The target is Small ubiquitin-related modifier.

Target sequence: MADEKPKESVKTENDHINLKVAGQDGSVVQFKIKRHTPLNKLMKAYCERQGLTMRQIRFRFDGQPINETDTPAQLEMEDEDTIDVFQQQTGGLM

Starting minibinder sequence: NPLIFNEELVRSPEDAIRGFWRIVMRAKSEEELELVEEQIEEAAELAKEFAKSKRELRALIFRYSYYMQEYGASREQRKVFRRFARAVQ

Co-folded model of the target and the binder:
């Protein structure tokens, strides 16, 4: 009965990755995002949840700044990878 | 062997994390990194055994992940450390 779903099988395989966003203090917030969605969406959601603005913090993966259009797929992120958050130096980044 | 995790020296979660970080940084070839990678679970479990909280482990992992970049780790070394980081967290 379920063997008539070729499009759904392809669609469900591609796409979601769990990512952690970690602060210097050991705090972690977890997000689920599609591998091809710009990480800008995650970064904005993090800021909204934490009561921060994008100006106040920087996001890095694998030691590199994350650009607004980067996707998990482009950065070769794996499930349960961590994005690091730093305070912006001009605005108090330590 | 300088690529073998030395659990006898571990007295804190940082000792375990730093100890694993060191053998990752010493590994110079794909074969050496595979040997180090096989030790991820042992080192991660020891770090968790000594830790007072998950927050402590996450703060330490944040610091040593930053050191990977600061000390010029290769892409392959960074991949191994990220797998360790996932196992610890």
């Amino acid at each position: 009965m379920a063997d008539e779903k070729p499009k759904e099988s392809v669609k469900t395989e591609n796409d979601h990755i769990n990512l952690k966003v970690a602060g210097q203090d050991g705090s972690v917030v977890q997000f689920k995002i599609k591998r091809h969605t710009p990480l800008n969406k995650l970064m904005k959601a993090y800021c909204e949840r934490q009561g921060l603005t994008m100006r106040q913090i920087r996001f890095r993966f694998d030691g590199q700044p994350i650009n607004e259009t980067d996707t998990p797929a482009q950065l070769e992120m794996e499930d349960e990878d961590t994005i690091d958050v730093f305070q912006q130096q001009t605005g108090g980044l330590m | 062997n300088p690529l073998i995790f030395n659990e006898e020296l571990v007295r804190s979660p940082e000792d375990a994390i730093r100890g694993f970080w060191r053998i990752v940084m010493r590994a110079k070839s794909e074969e050496e990194l595979e040997l180090v990678e096989e030790q991820i679970e042992e080192a991660a479990e020891l770090a968790k055994e000594f830790a007072k909280s998950k927050r402590e482990l996450r703060a330490l992992i944040f610091r040593y992940s930053y050191y990977m970049q600061e000390y010029g780790a290769s892409r392959e070394q960074r991949k191994v450390f990220r797998r360790f980081a996932r196992a610890v967290q």

Every structure and binding outcome here comes from prediction rather than measurement.

Trial 1. If the binder mutation R86→L were the only difference from the starting design, would binding remain the same?

Prediction: No, it would decrease. Binder R86, on helix 4, forms salt bridges with E78 and D81 in an acidic target loop and rests against target E80. Leucine cannot pair with those charges, which may be why the variant has no reliable placement. The starting design stays the running best.

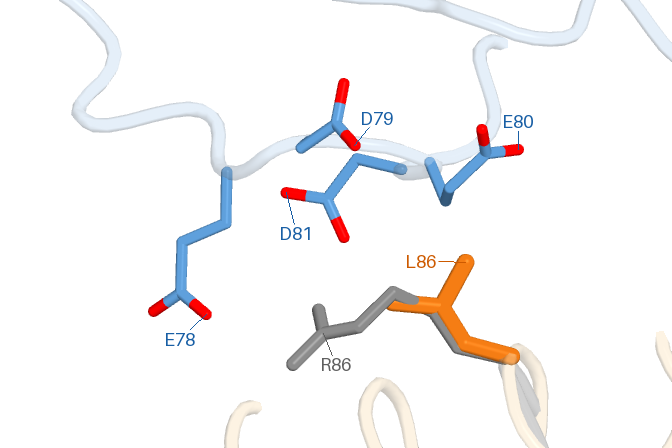
R86→L is overlaid on the earlier pose, with the old side chain gray, the new one orange, and target E78, D79, E80 and D81 blue. Only one of the repeated predictions is pictured each time, with dashes for its possible hydrogen bonds; a bond that most other predictions lack is treated as absent in the text.

Trial 2. Is the R82→S/R86→N variant a gain or a loss for binding?

Prediction: Seemingly a loss. Binder R82, a turn from R86, lies against target F61 and pairs with target D62 and D81. Serine and asparagine are polar but probably lack the reach and charge this acidic patch calls for. The variant's position is uncertain, and the effects of the two mutations cannot be separated.

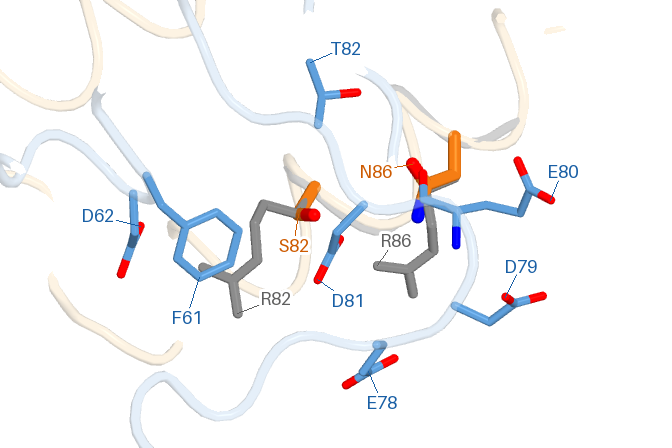
R82→S/R86→N is overlaid on the earlier pose beside target F61, D62, E78 and D81.

Trial 3. Is R55→A/F62→L expected to keep, gain or lose binding?

Prediction: It is likely to lose binding. Both positions are on binder helix 3. R55 forms a salt bridge with target D25 and hydrogen-bonds to its backbone, while F62 nestles among target A22, G23, Q24, D84, V85 and F86. No clear bound arrangement emerges. Alanine removes the charge and leucine offers less surface than an aromatic ring, so either could be responsible.

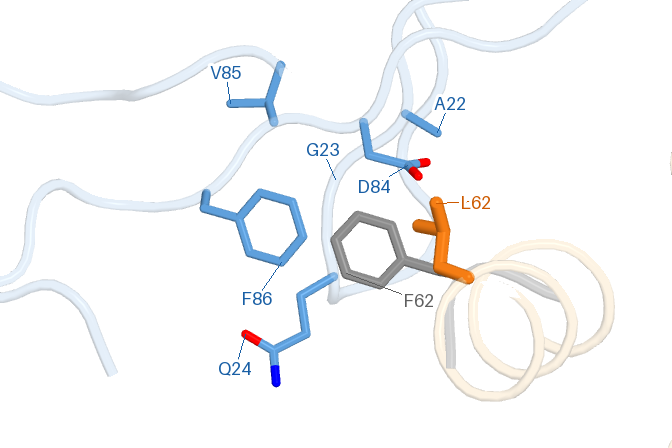
F62→L is overlaid on the earlier pose among target A22, G23, Q24, D84, V85 and F86.

Trial 4. Would Y66→Q be considered an affinity-maturing change?

Prediction: Yes, modelled affinity improves. On binder helix 3, Y66 leans against target F86. Glutamine keeps that contact and adds a hydrogen bond to target D84, suggesting that a flexible amide suits this partly polar spot better than a large ring. Y66→Q is carried forward.

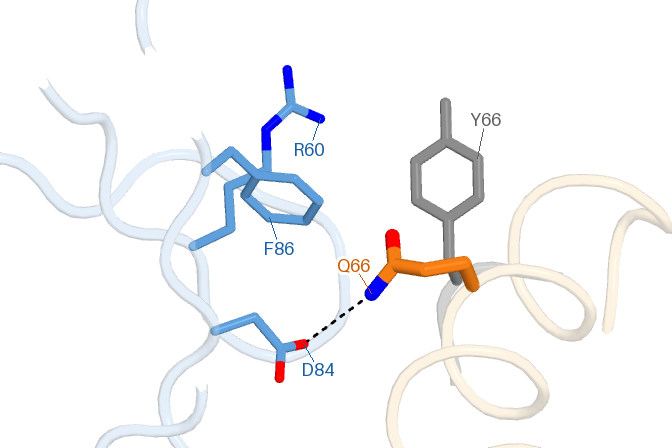
Y66→Q is shown with target R60, D84 and F86.

Trial 5. Does R86→H/Q89→W lose or gain affinity relative to the running best?

Prediction: It loses a great deal of computed affinity. Histidine is shorter than arginine and mostly neutral, so it is unlikely to maintain binder R86's salt bridges to target E78 and D81. Q89, at the binder's tail, only grazes target K20, and tryptophan adds considerable bulk there. The variant cannot be placed with confidence, and each mutation's share is unknown.

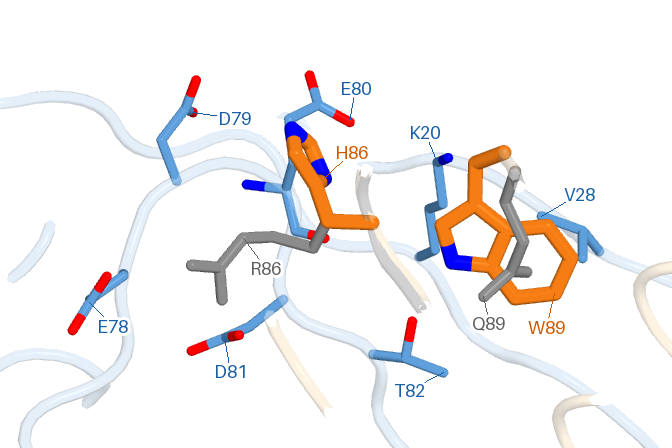
R86→H/Q89→W is overlaid on the earlier pose near target K20, E78, E80 and D81.

Trial 6. If R82→Y/R83→A were the only difference from the running best, would binding remain the same?

Prediction: No, it would decrease sharply. Binder R82 touches target F61 and pairs with target D62, whereas its helix 4 neighbour R83 has no lasting contact. Tyrosine might preserve the packing but cannot form the salt bridge. The new contacts are unresolved, though losing positive charge beside an acidic surface is a plausible cause.

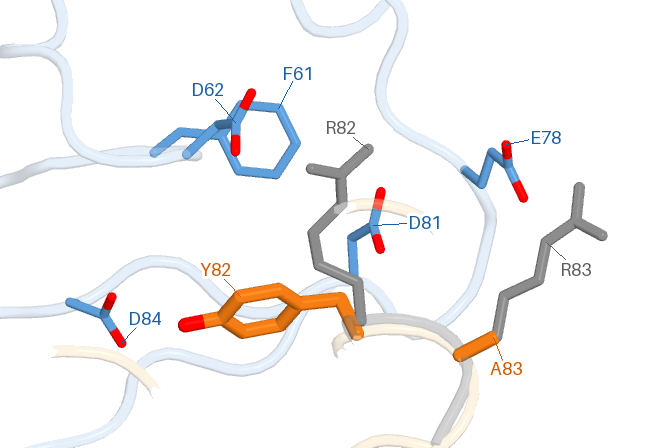
R82→Y/R83→A is overlaid on the earlier pose near target F61, D62, E78 and D81.

Trial 7. Would you call A59→R a gain or a loss for binding?

Prediction: Seemingly a large loss. Binder A59, on helix 3, just brushes target Q24, D25 and G26. Although arginine could in principle pair with that aspartate, the variant finds no convincing fit. A long, charged side chain may be hard to accommodate so near the target backbone.

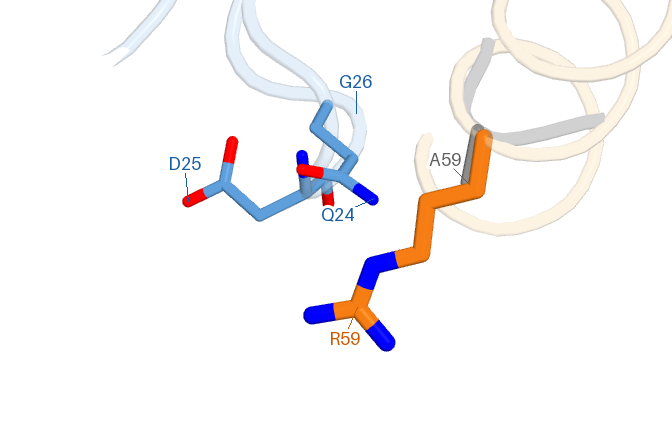
A59→R is overlaid on the earlier pose beside target Q24, D25 and G26.

Trial 8. Should the R83→D variant keep, gain or lose binding?

Prediction: It is likely to lose binding by a wide margin. Direct contacts do not explain this, since binder R83 has no steady partner and the variant's placement is unreliable. Aspartate may be repelled by the acidic loop around target E78, or it may destabilize helix 4, being a poor helix former.

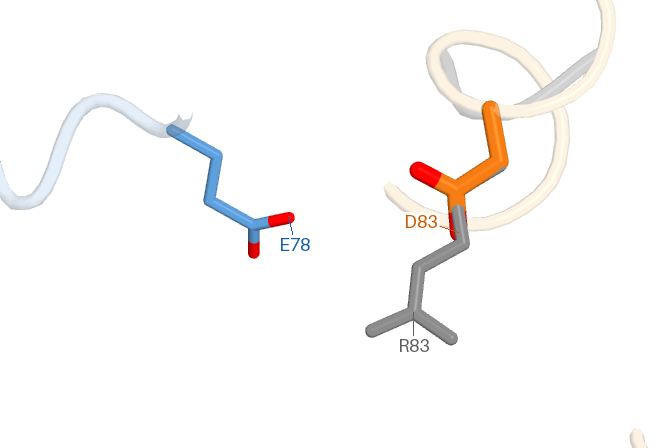
R83→D is overlaid on the earlier pose near target E78.

Trial 9. Would S65→R count as an affinity-maturing change?

Prediction: Yes, expected affinity rises greatly. Binder S65, on helix 3, makes no consistent contact. Arginine reaches across to lie against target T82 and D84 and forms a salt bridge with the latter. Its length and charge appear to put an idle position to work. S65→R joins Y66→Q in the running best.

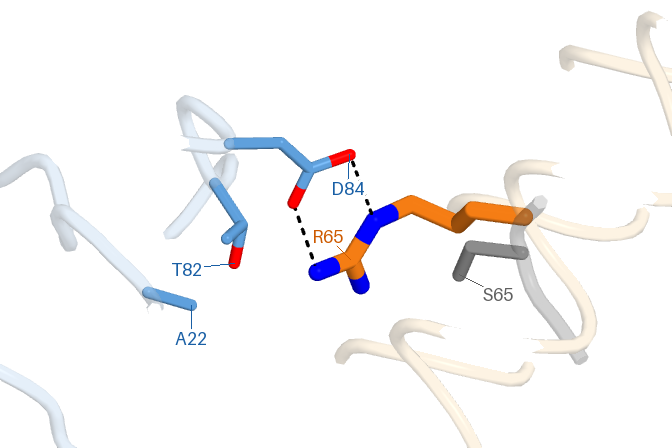
S65→R is shown with target A22, T82 and D84.

Trial 10. With R65 and Q66 now in the binder, does R55→A/F62→L lose or gain affinity?

Prediction: It loses heavily in modelled affinity. Binder R55 still holds target D25 in the running best, and F62 still covers the patch around target A22 and F86. Replacing both again leaves the binding mode undefined. The added interactions with target D84 evidently do not compensate.

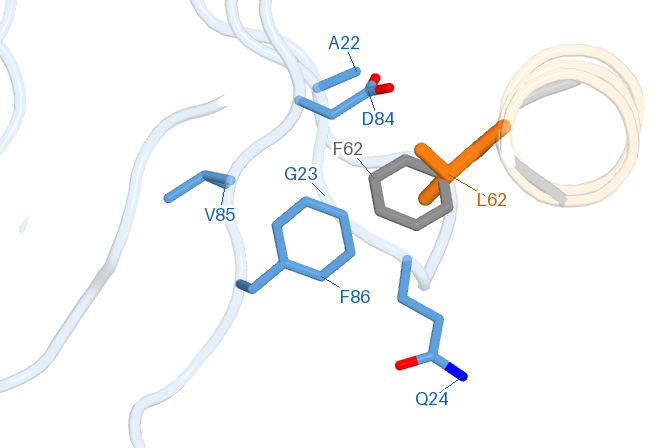
F62→L is overlaid on the earlier pose beside target A22, G23, Q24, D84 and F86.

Trial 11. If R55→K were the only change to the running best, would binding remain the same?

Prediction: Yes, it would remain about the same. Lysine stays against target D25 and G26 but gives up arginine's salt bridge, backbone hydrogen bond and contact with target S27. Those interactions seem dispensable, at least while a long, positive side chain remains. This hints that F62→L matters in trials 3 and 10, without isolating it. The running best keeps R55.

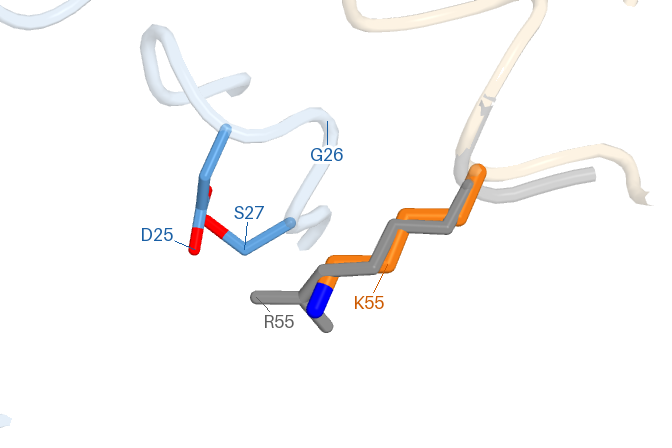
R55→K is shown with target D25, G26 and S27.

Trial 12. Is A59→I a gain or a loss for binding, in your view?

Prediction: Seemingly a gain. Isoleucine turns alanine's glancing touch into packing against target D25 and G26, although binder R55 loses contact with target S27. Set beside A59→R, this suggests room for a compact hydrophobic group but not a long, charged one. A59→I is carried forward.

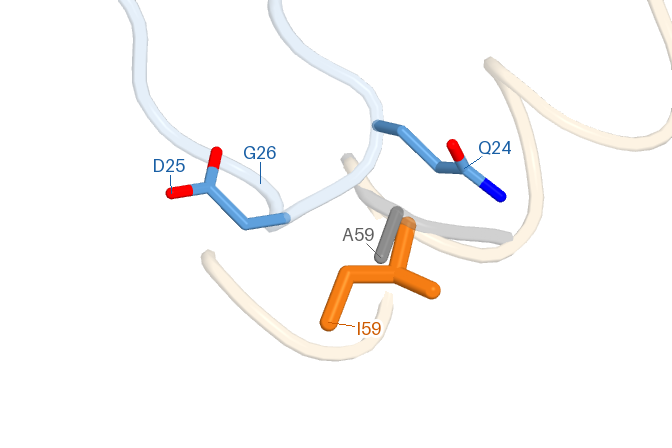
A59→I is shown with target Q24, D25 and G26.

Trial 13. Is Q69→T expected to keep, gain or lose binding?

Prediction: It is likely to keep it at about the same level. Binder Q69, on helix 3, rests on target loop residue G63, which the shorter threonine scarcely reaches. That packing apparently contributes little. The running best is unchanged.

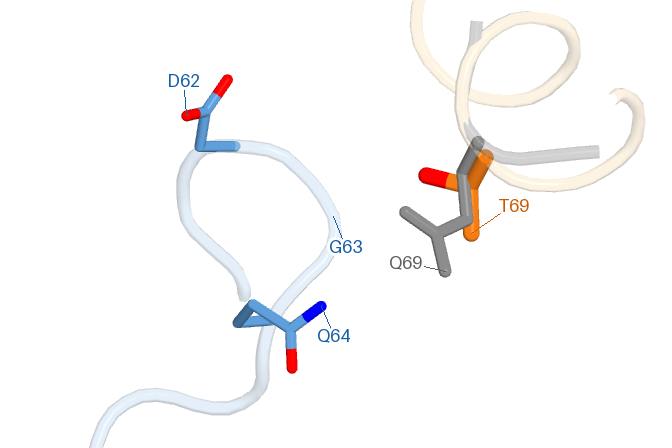
Q69→T is shown with target D62, G63 and Q64.

Trial 14. Would the reversion R65→S mature affinity?

Prediction: No, it erodes computed affinity. Serine loses the packing against target T82 and D84, along with the D84 salt bridge. Elsewhere, binder R82 loses its pairing with target D81, while binder Q69 gains a hydrogen bond to the backbone of target D62. That bond seems insufficient to offset the losses, and R65 stays.

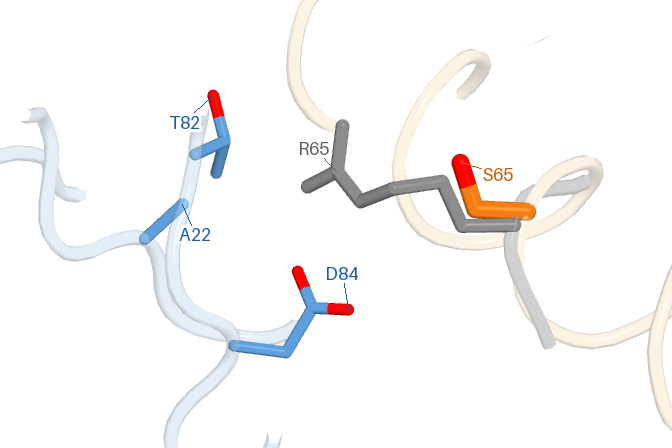
R65→S is shown with target A22, T82 and D84.

Trial 15. Does F62→H lose or gain affinity relative to the running best?

Prediction: It suffers a large drop in expected affinity. Histidine touches the same target residues as phenylalanine and even adds hydrogen bonds to the backbone of target A22 and V85, though binder R86 loses its packing against target E78 and E80. The contacts alone hardly explain so large a drop. Burying a more polar ring may cost more in lost interactions with water than the new bonds repay. F62 is retained.

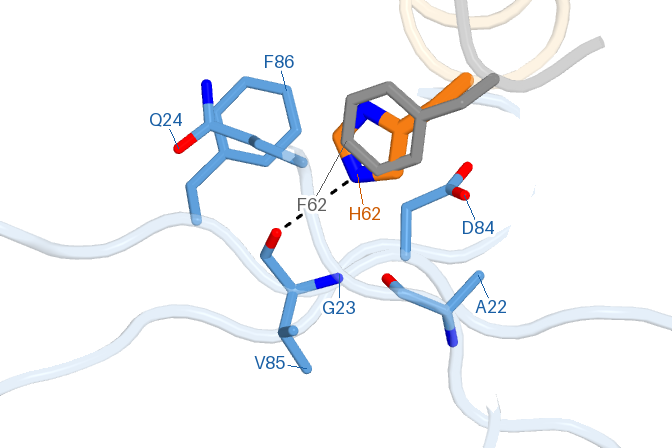
F62→H is shown among target A22, G23, Q24, D84, V85 and F86.

Trial 16. If I61→L/Q69→G were the only difference from the running best, would binding remain the same?

Prediction: No, it would increase. Binder position 61, on helix 3, has no steady target contact before or after, and G69 only skims target D62, G63 and Q64. The new bonds form nearby: the backbone of binder R65 hydrogen-bonds to that of target G63, and binder Q66 bonds to target R60, while binder R58 stops packing against target G26. Glycine may let the helix settle closer, or leucine may adjust the binder's own packing, but neither is tested alone. Both mutations are carried forward.

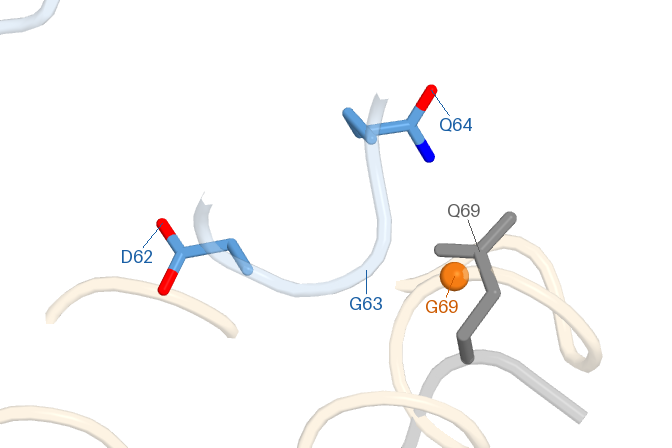
Q69→G is shown with target D62, G63 and Q64.

The overall best design carries A59→I/I61→L/S65→R/Y66→Q/Q69→G and is predicted to bind far better than the starting design.

Final sequence: NPLIFNEELVRSPEDAIRGFWRIVMRAKSEEELELVEEQIEEAAELAKEFAKSKRELRILLFRYRQYMGEYGASREQRKVFRRFARAVQ

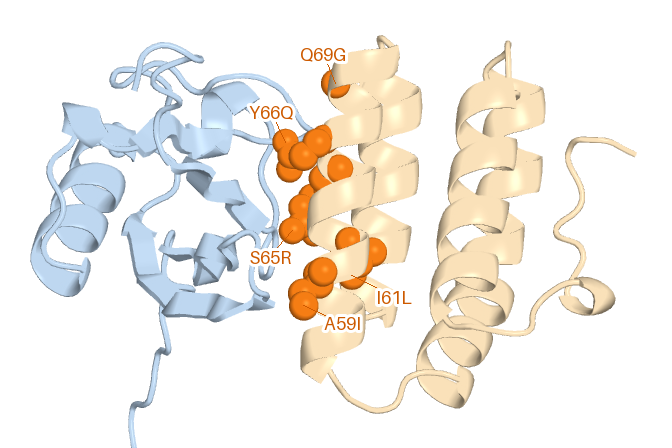
The final complex shows the target in pale blue and the binder in pale orange, with the side chains that differ from the start as orange spheres.

The predictions favor a binder that combines close hydrophobic packing with positive charge facing the target's acidic residues. On binder helix 3, that means phenylalanine at 62 against target A22, G23, Q24 and F86, and a compact hydrophobic residue such as isoleucine at 59 against target D25 and G26. Binder position 65 does best with arginine reaching target D84, and 66 with glutamine bonding to target D84 and R60. Binder position 55 accepts arginine or lysine, while glycine at 69 is supported only in combination with leucine at 61.

On binder helix 4, the predictions favor keeping R82 and R86 for the acidic patch of target D62, E78 and D81. Binder R75 and K79 also pair with target E76, and binder R78 with target D62, although no trial tests them. The binder changes to avoid are stripping positive charge from helix 4, placing aspartate at 83 despite that position's lack of direct contact, shortening 65 to serine, putting arginine at 59, and trading F62 for histidine, even though it offers extra hydrogen bonds.